Mutating a nanobody against a CoA pyrophosphatase

The target was CoA pyrophosphatase from Caldilineae: MKHDDSPIRTPFPPLIQALATRLRGPLPGRPAQARMAPRPRPGWDPSFRPPVPPREGGVLVLLYPCQDELCLPLIRRTEYNGAHSGQISLPGGAREPSDPDLIATAIREAHEEIGVDPKQITVLGTLTPLYIWASNFQVQPAVGWTPNRPAFQIDPREVAELLEVAISDLQNPANRHEEEWELRGHKVHVPFFKIHNHIVWGATAMILSELLAVMEEKATLS

The starting nanobody, numbered sequentially like the target: QVQLVESGGGLVQAGGSLRLSCAASGRTSSLASMGWFRQAPGKEREFVAAIYLDIGITYYADSVKGRFTISRDNAKNTVYLQMNSLKPEDTAVYYCAAEKASLTNDYLLEYDYWGQGTQVTVSS

Co-folded model of the target and the binder:
């Protein structure tokens, strides 16, 4: 699937046109991701060498209009008994042999998990890949646009809740927090977004941090 | 789904050793890590040790560091806890736990799967 090379043939809202152009240029990369990285983050050190080749995965940042705002969907993954919160993630999953690339992976998984129609998604580009040391995954974020709010259909076996998140909520400093958590016996400094009483942190927050940086061009490229 | 079955518990004198095993079955390729927790009567369940299955990195609670070793045999979908220099304070039910692989979080707040536990009793 050749999404990155497709010409932009129809007018997009000016913000989406600008985003598509910036995604074809130099990305803000690791410095933007680092703003929302837990500290310490295992595997973050550039010298870290996975002992086996990473598994490959794709996640989709799908942008769409929601009333007078620009939104993206996040999902709360299905949780087991006794859990207080499920994982908040972008739609996505592991590459399958039938996927020609990781953009295709992201789109296929989004269709399976939240019912979006792949034919209604225009690929704008990709963000910087991110390594998840715990699961040994290399994750490729893809950025897509659709001109109308999707008719979401969640798969309750995978998805407990769909969250429609406005870009303006992610940009709002009142929704950005940092706390010290104890994880696996270690103190970890955790930046996160708090959206609709959900905590968005880790790789999801790092990917969203880079997205915001691309949208705020002078804040990250200077 | 994943099922976890612990074995190897028992009664041992202080200073002795035991080796616990946890065999995973089902969709084990979906796992990122496995580990051990323990719970003594009247106390909260506490972390003991964990291993990340692909990358081999291990973590230990301070109370067991240097005495306990976690290891894995990925071909058998099994993790082990070698417990040396056992103390009466190590007496507890030991639970195996496993964490699903995540594309979006480096740490999970809670484990997804739990075994039924195996009793370890260390006599003084």
């Amino acid at each position: 699937m050749k999404h990155d090379d497709s010409p932009i043939r129809t007018p997009f809202p000016p913000l989406i046109q600008a985003l598509a152009t910036r995604l074809r240029g130099p990305l803000p990369g690791r410095p933007a991701q680092a703003r929302m990285a837990p500290r310490p983050r295992p595997g973050w050190d550039p010298s870290f060498r996975p002992p086996v080749p990473p598994r490959e995965g794709g996640v989709l940042v799908l942008l769409y209009p929601c009333q007078d705002e620009l939104c993206l969907p996040l999902i709360r993954r299905t949780e087991y008994n006794g859990a207080h919160s499920g994982q908040i993630s972008l739609p996505g999953g592991a590459r399958e042999p039938s996927d020609p690339d990781l953009i295709a992976t992201a789109i296929r998984e989004a269709h399976e998990e939240i019912g979006v129609d792949p034919k209604q998604i225009t690929v704008l580009g990709t963000l910087t890949p991110l390594y998840i040391w715990a699961s040994n995954f290399q994750v490729q974020p893809a950025v897509g646009w659709t001109p109308n709010r999707p008719a979401f259909q969640i798969d309750p076996r995978e998805v407990a809740e769909l969250l429609e998140v406005a870009i303006s909520d992610l940009q709002n400093p009142a929704n950005r927090h940092e706390e010290e958590w104890e994880l696996r016996g270690h103190k970890v400094h955790v930046p996160f977004f708090k959206i609709h009483n959900h905590i968005v942190w880790g790789a999801t927050a790092m990917i969203l941090s880079e997205l915001l940086a691309v949208m705020e061009e002078k804040a990250t490229l200077s | 789904q994943v099922q976890l079955v612990e074995s190897g518990g028992g009664l041992v004198q202080a200073g002795g050793s035991l080796r616990l095993s946890c065999a995973a079955s089902g969709r084990t390729s979906s796992l990122a890590s496995m580990g051990w927790f323990r719970q003594a009567p009247g106390k909260e369940r506490e972390f003991v040790a964990a291993i990340y299955l692909d990358i081999g990195i291990t973590y230990y609670a301070d109370s067991v560091k240097g005495r306990f070793t976690i290891s894995r045999d990925n071909a058998k979908n099994t993790v082990y806890l070698q417990m040396n220099s056992l103390k009466p304070e190590d007496t507890a039910v030991y639970y195996c736990a496993a964490e699903k692989a995540s594309l979006t979080n480096d740490y999970l707040l809670e484990y997804d799967y739990w075994g039924q536990g195996t009793q370890v009793t260390v006599s003084s």

All structures and binding changes here are computed predictions, not experimental observations.

The first mutant, Y52G in CDR2, had lower predicted affinity than the starting design, which remained the incumbent. The tyrosine had rested against target W133 and A134 and hydrogen-bonded to R184, whereas glycine made no lasting contact. Removing the ring probably left that hydrophobic surface uncovered.

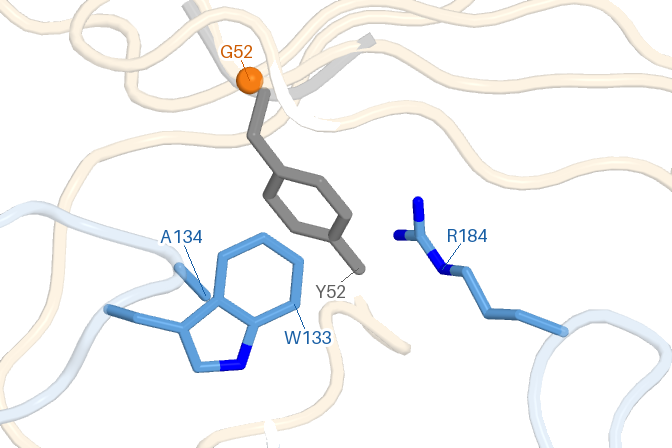
Y52G near target W133, A134 and R184, with the old side chain in gray, the new in orange and target residues in blue. Each close-up shows one of several predicted models, with close polar atoms joined by dashes; the discussion ignores those that don't recur across predictions.

Together, S33Y in CDR1 and I55R in CDR2 were predicted to diminish binding greatly, and were dropped. Binder S33 had only grazed target R184, while I55 had lain against P51 and W133. The mutant could not be placed reliably on the target. Crowding by tyrosine or a charge on a nonpolar patch could be responsible, but neither was tested alone.

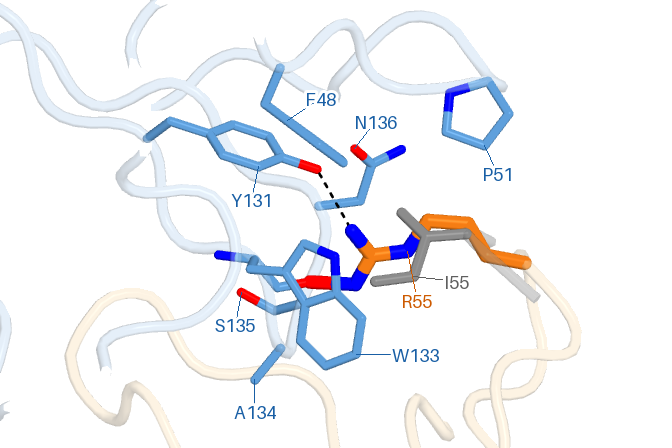
I55R with nearby target residues, including F48, P51 and W133.

Y59W in CDR2 and Y111K in CDR3 left predicted affinity about the same, so the incumbent stayed. Tryptophan kept the tyrosine's contact with target H186 but not with W133. Lysine gave up a hydrogen bond to target R184 and put a positive charge near it, at no evident net cost to the pair.

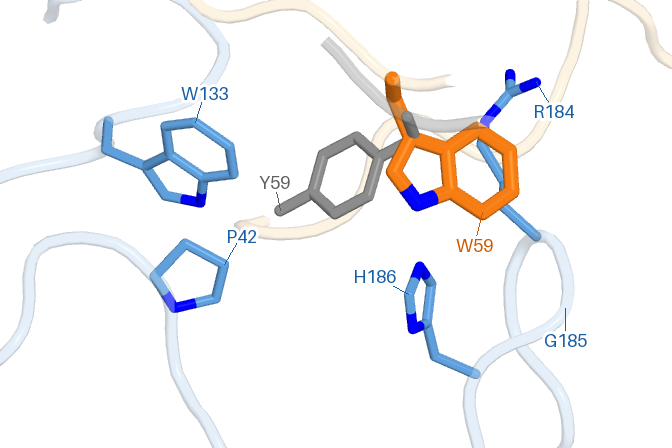
Y59W with nearby target residues, including W133, R184 and H186.

The CDR3 pair S102T and T104D was computed to be favorable and became the incumbent. T102 kept a backbone hydrogen bond to target S135 but lost the serine's bond to Q87. D104 retained a backbone bond to target A203, lost one to T204, and added a salt bridge with R77 and a hydrogen bond to S89. Those new polar contacts may have helped, although the gain belongs to the two mutations jointly.

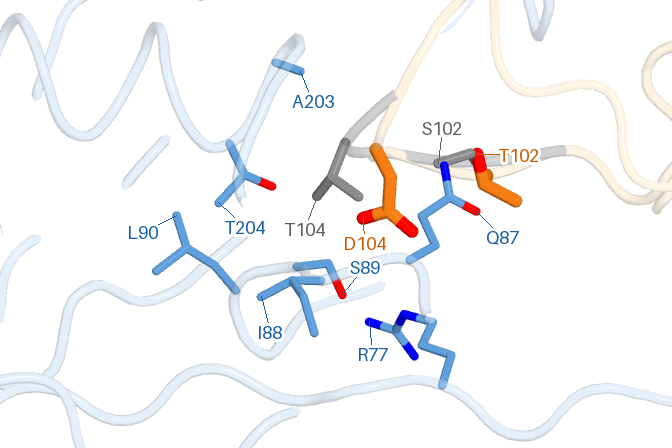
T104D and S102T with nearby target residues, including R77, Q87, S89 and A203.

With D54R in CDR2, predicted affinity was much lower, and the mutation was discarded. In the incumbent, the aspartate formed a salt bridge with target R55 and a hydrogen bond to N136. Arginine still touched both, but set two positive charges side by side. Repulsion is a likely explanation, and binder S29 and L31 also lost their backbone hydrogen bonds to R55.

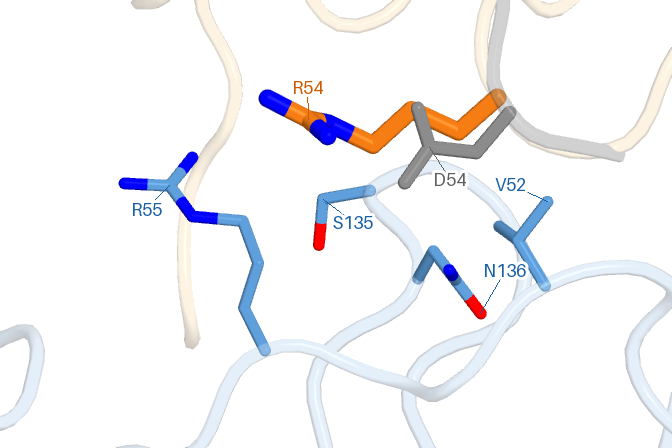
D54R beside target V52, R55, S135 and N136.

Combining A32W in CDR1 with L103F in CDR3 was computed to be strongly unfavorable, and neither was kept. Binder A32 had sat against target S135, and L103 had nestled among G57, V59, G93, F137 and V139. No dependable bound structure emerged for the mutant. Either larger side chain may have overfilled a tight space.

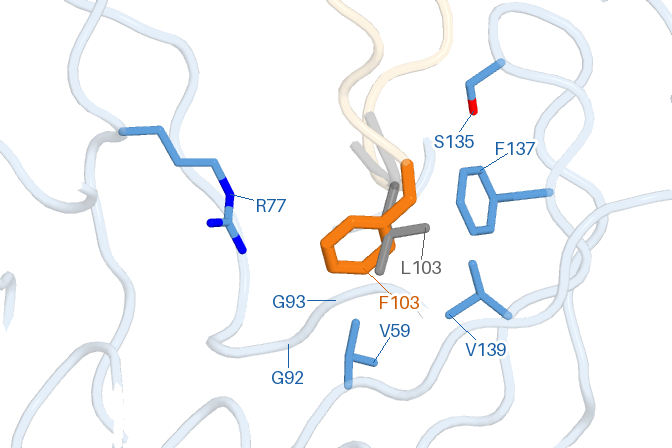
L103F among target residues including V59, G93, F137 and V139.

S33L in CDR1 with I57V in CDR2 made little difference to predicted binding, leaving the incumbent in place. Leucine, like serine, only brushed target R184, and valine preserved the isoleucine's contact with W133. The tolerance fits such similar contacts before and after.

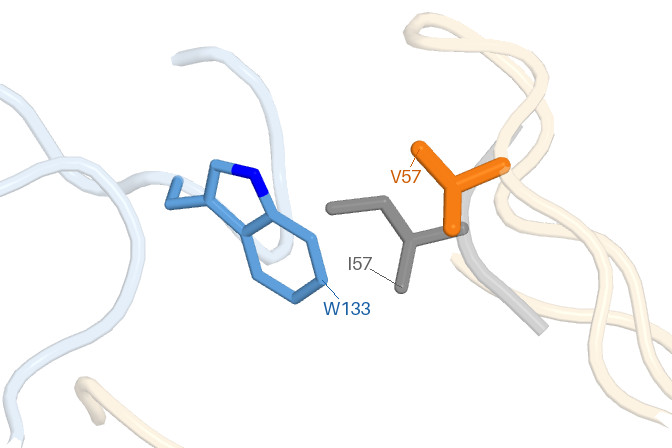
I57V next to target W133.

Predicted affinity was lower for S30D in CDR1 plus A101T in CDR3, so both were set aside. Binder S30 had been marginally in contact with target R55, and aspartate found no stable partner. A101 had fitted against target S135, while threonine only skimmed R55, S135 and F137. Binder D54 also lost its salt bridge, suggesting that one or both mutations disturbed the surrounding loops.

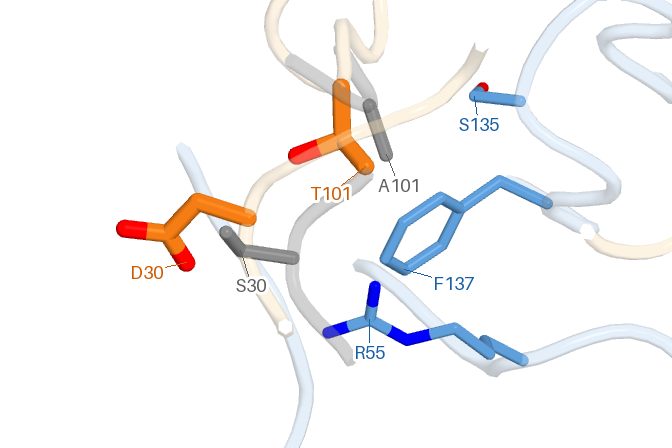
A101T and S30D with target R55, S135 and F137.

D54V was predicted to boost binding and joined S102T and T104D in the incumbent. Valine surrendered the salt bridge with target R55 and the hydrogen bond to N136, resting instead against P51 and N136. Binder I57 also gained contact with target P42, and Y107 with W133, though a few other contacts disappeared. A small nonpolar group may suit this site because it is cheaper to bury than aspartate and avoids the repulsion that arginine introduced.

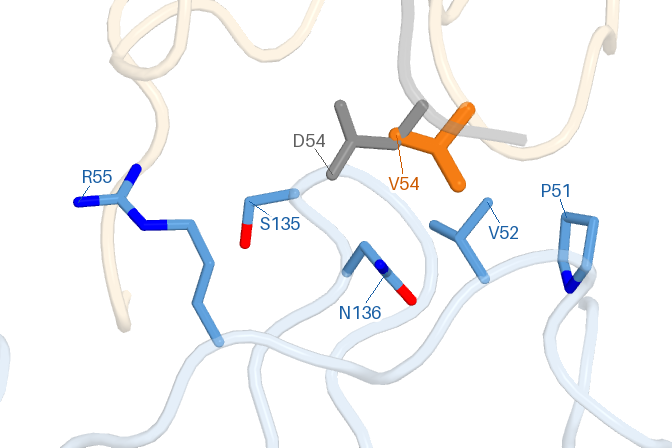
D54V beside target P51, V52, R55, S135 and N136.

D104F was computed to be roughly neutral and was not carried forward. Phenylalanine lost the salt bridge with target R77 and the hydrogen bond to S89, but lay against both residues and reached G92. The added packing may have offset the polar losses, so a negative charge did not appear essential here.

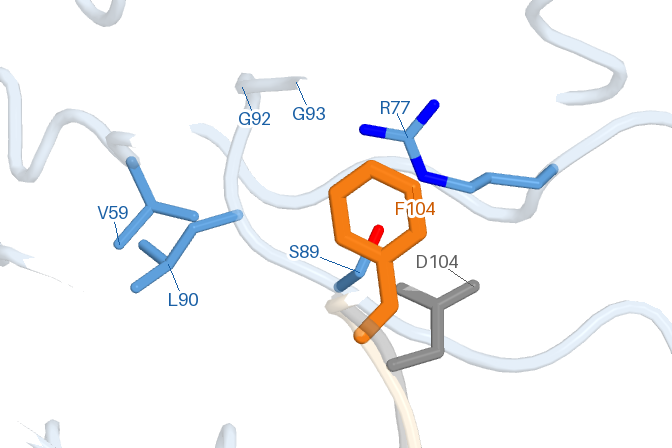
D104F among target residues including R77, S89 and G92.

Y52F also left predicted affinity essentially unchanged, and tyrosine stayed. Both rings covered target W133 and A134. By this stage the tyrosine no longer had its hydrogen bond to R184, which may be why its hydroxyl was dispensable.

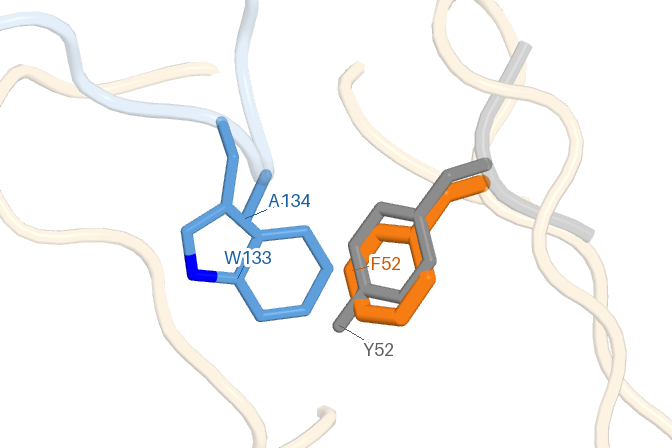
Y52F against target W133 and A134.

For N105R in CDR3, predicted binding hardly moved, and the incumbent held. Asparagine had hydrogen-bonded to target Q87, whereas arginine made only glancing contact with Q87, I132 and A134. That bond may have contributed little, or a new contact between binder Y107 and target P38 may have compensated.

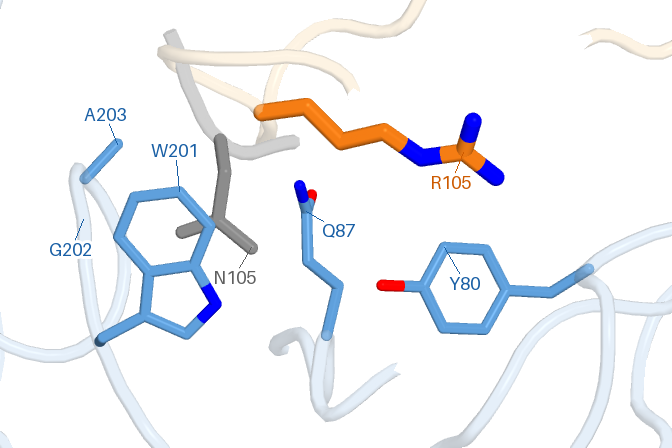
N105R with nearby target residues, including Y80, Q87 and W201.

S29I in CDR1 gave higher predicted affinity and was added to the incumbent. Serine and isoleucine each made only faint contact with target R55, and nothing was gained or lost elsewhere. The contacts did not explain the improvement.

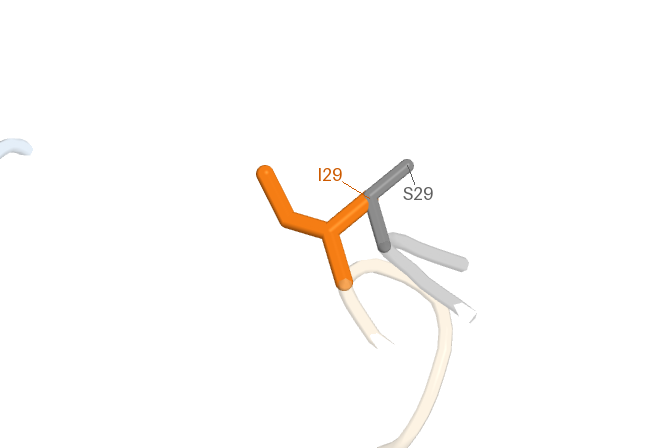
S29I, with no target residue close enough to be drawn.

Y52L was predicted to diminish binding sharply and was rejected. Leucine still touched target W133 and A134, as tyrosine had, so the contact partners alone did not account for the drop. With phenylalanine tolerated and both glycine and leucine unfavorable, the position seemed to need a flat aromatic ring.

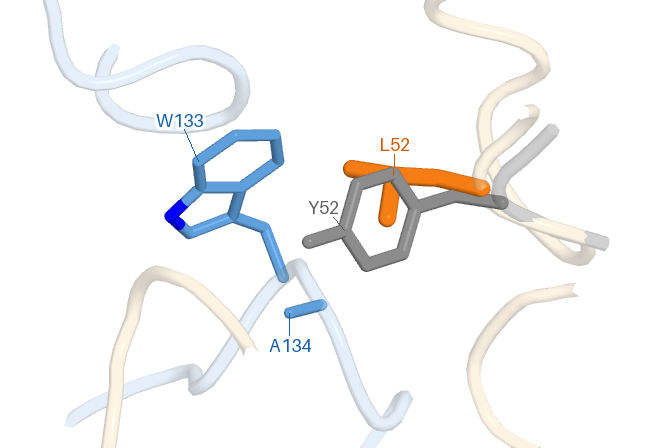
Y52L against target W133 and A134.

The best design carried S29I, D54V, S102T and T104D. It had a confidently modelled interface and much higher predicted affinity than the starting nanobody.

Its sequence was: QVQLVESGGGLVQAGGSLRLSCAASGRTISLASMGWFRQAPGKEREFVAAIYLVIGITYYADSVKGRFTISRDNAKNTVYLQMNSLKPEDTAVYYCAAEKATLDNDYLLEYDYWGQGTQVTVSS

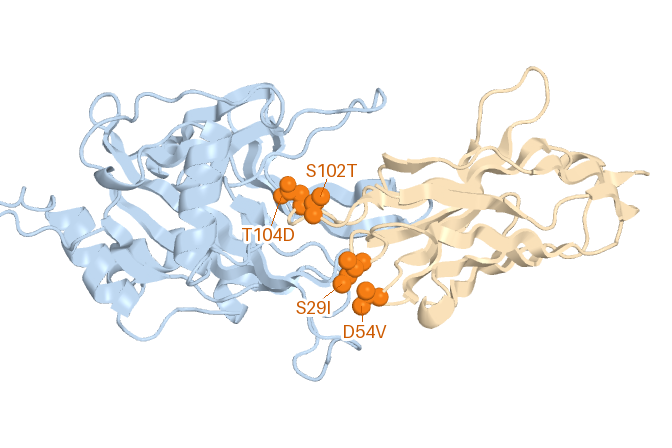
The final complex, with the target in pale blue, the binder in pale orange and side chains that differ from the start as orange spheres.

Against this target, the predictions favor nonpolar CDR2 side chains around target W133 and P51: an aromatic ring at binder position 52 and valine at 54, supported by I55 and I57. In the final model, CDR3 supplied much of the remaining interface. Binder L103 occupied the site lined by target F137 and V139, T102 bonded through its backbone to S135, and Y107 spanned P42, W133, L183 and V188. Position 104, facing target R77 and S89, accepted either aspartate or phenylalanine, and isoleucine was preferred to serine at 29 for unclear reasons.

The predictions argue against glycine or leucine at binder position 52, and against arginine at 54, next to target R55. The pairs S33Y with I55R, A32W with L103F, and S30D with A101T are also disfavored, although the fault cannot be assigned to either member of any pair.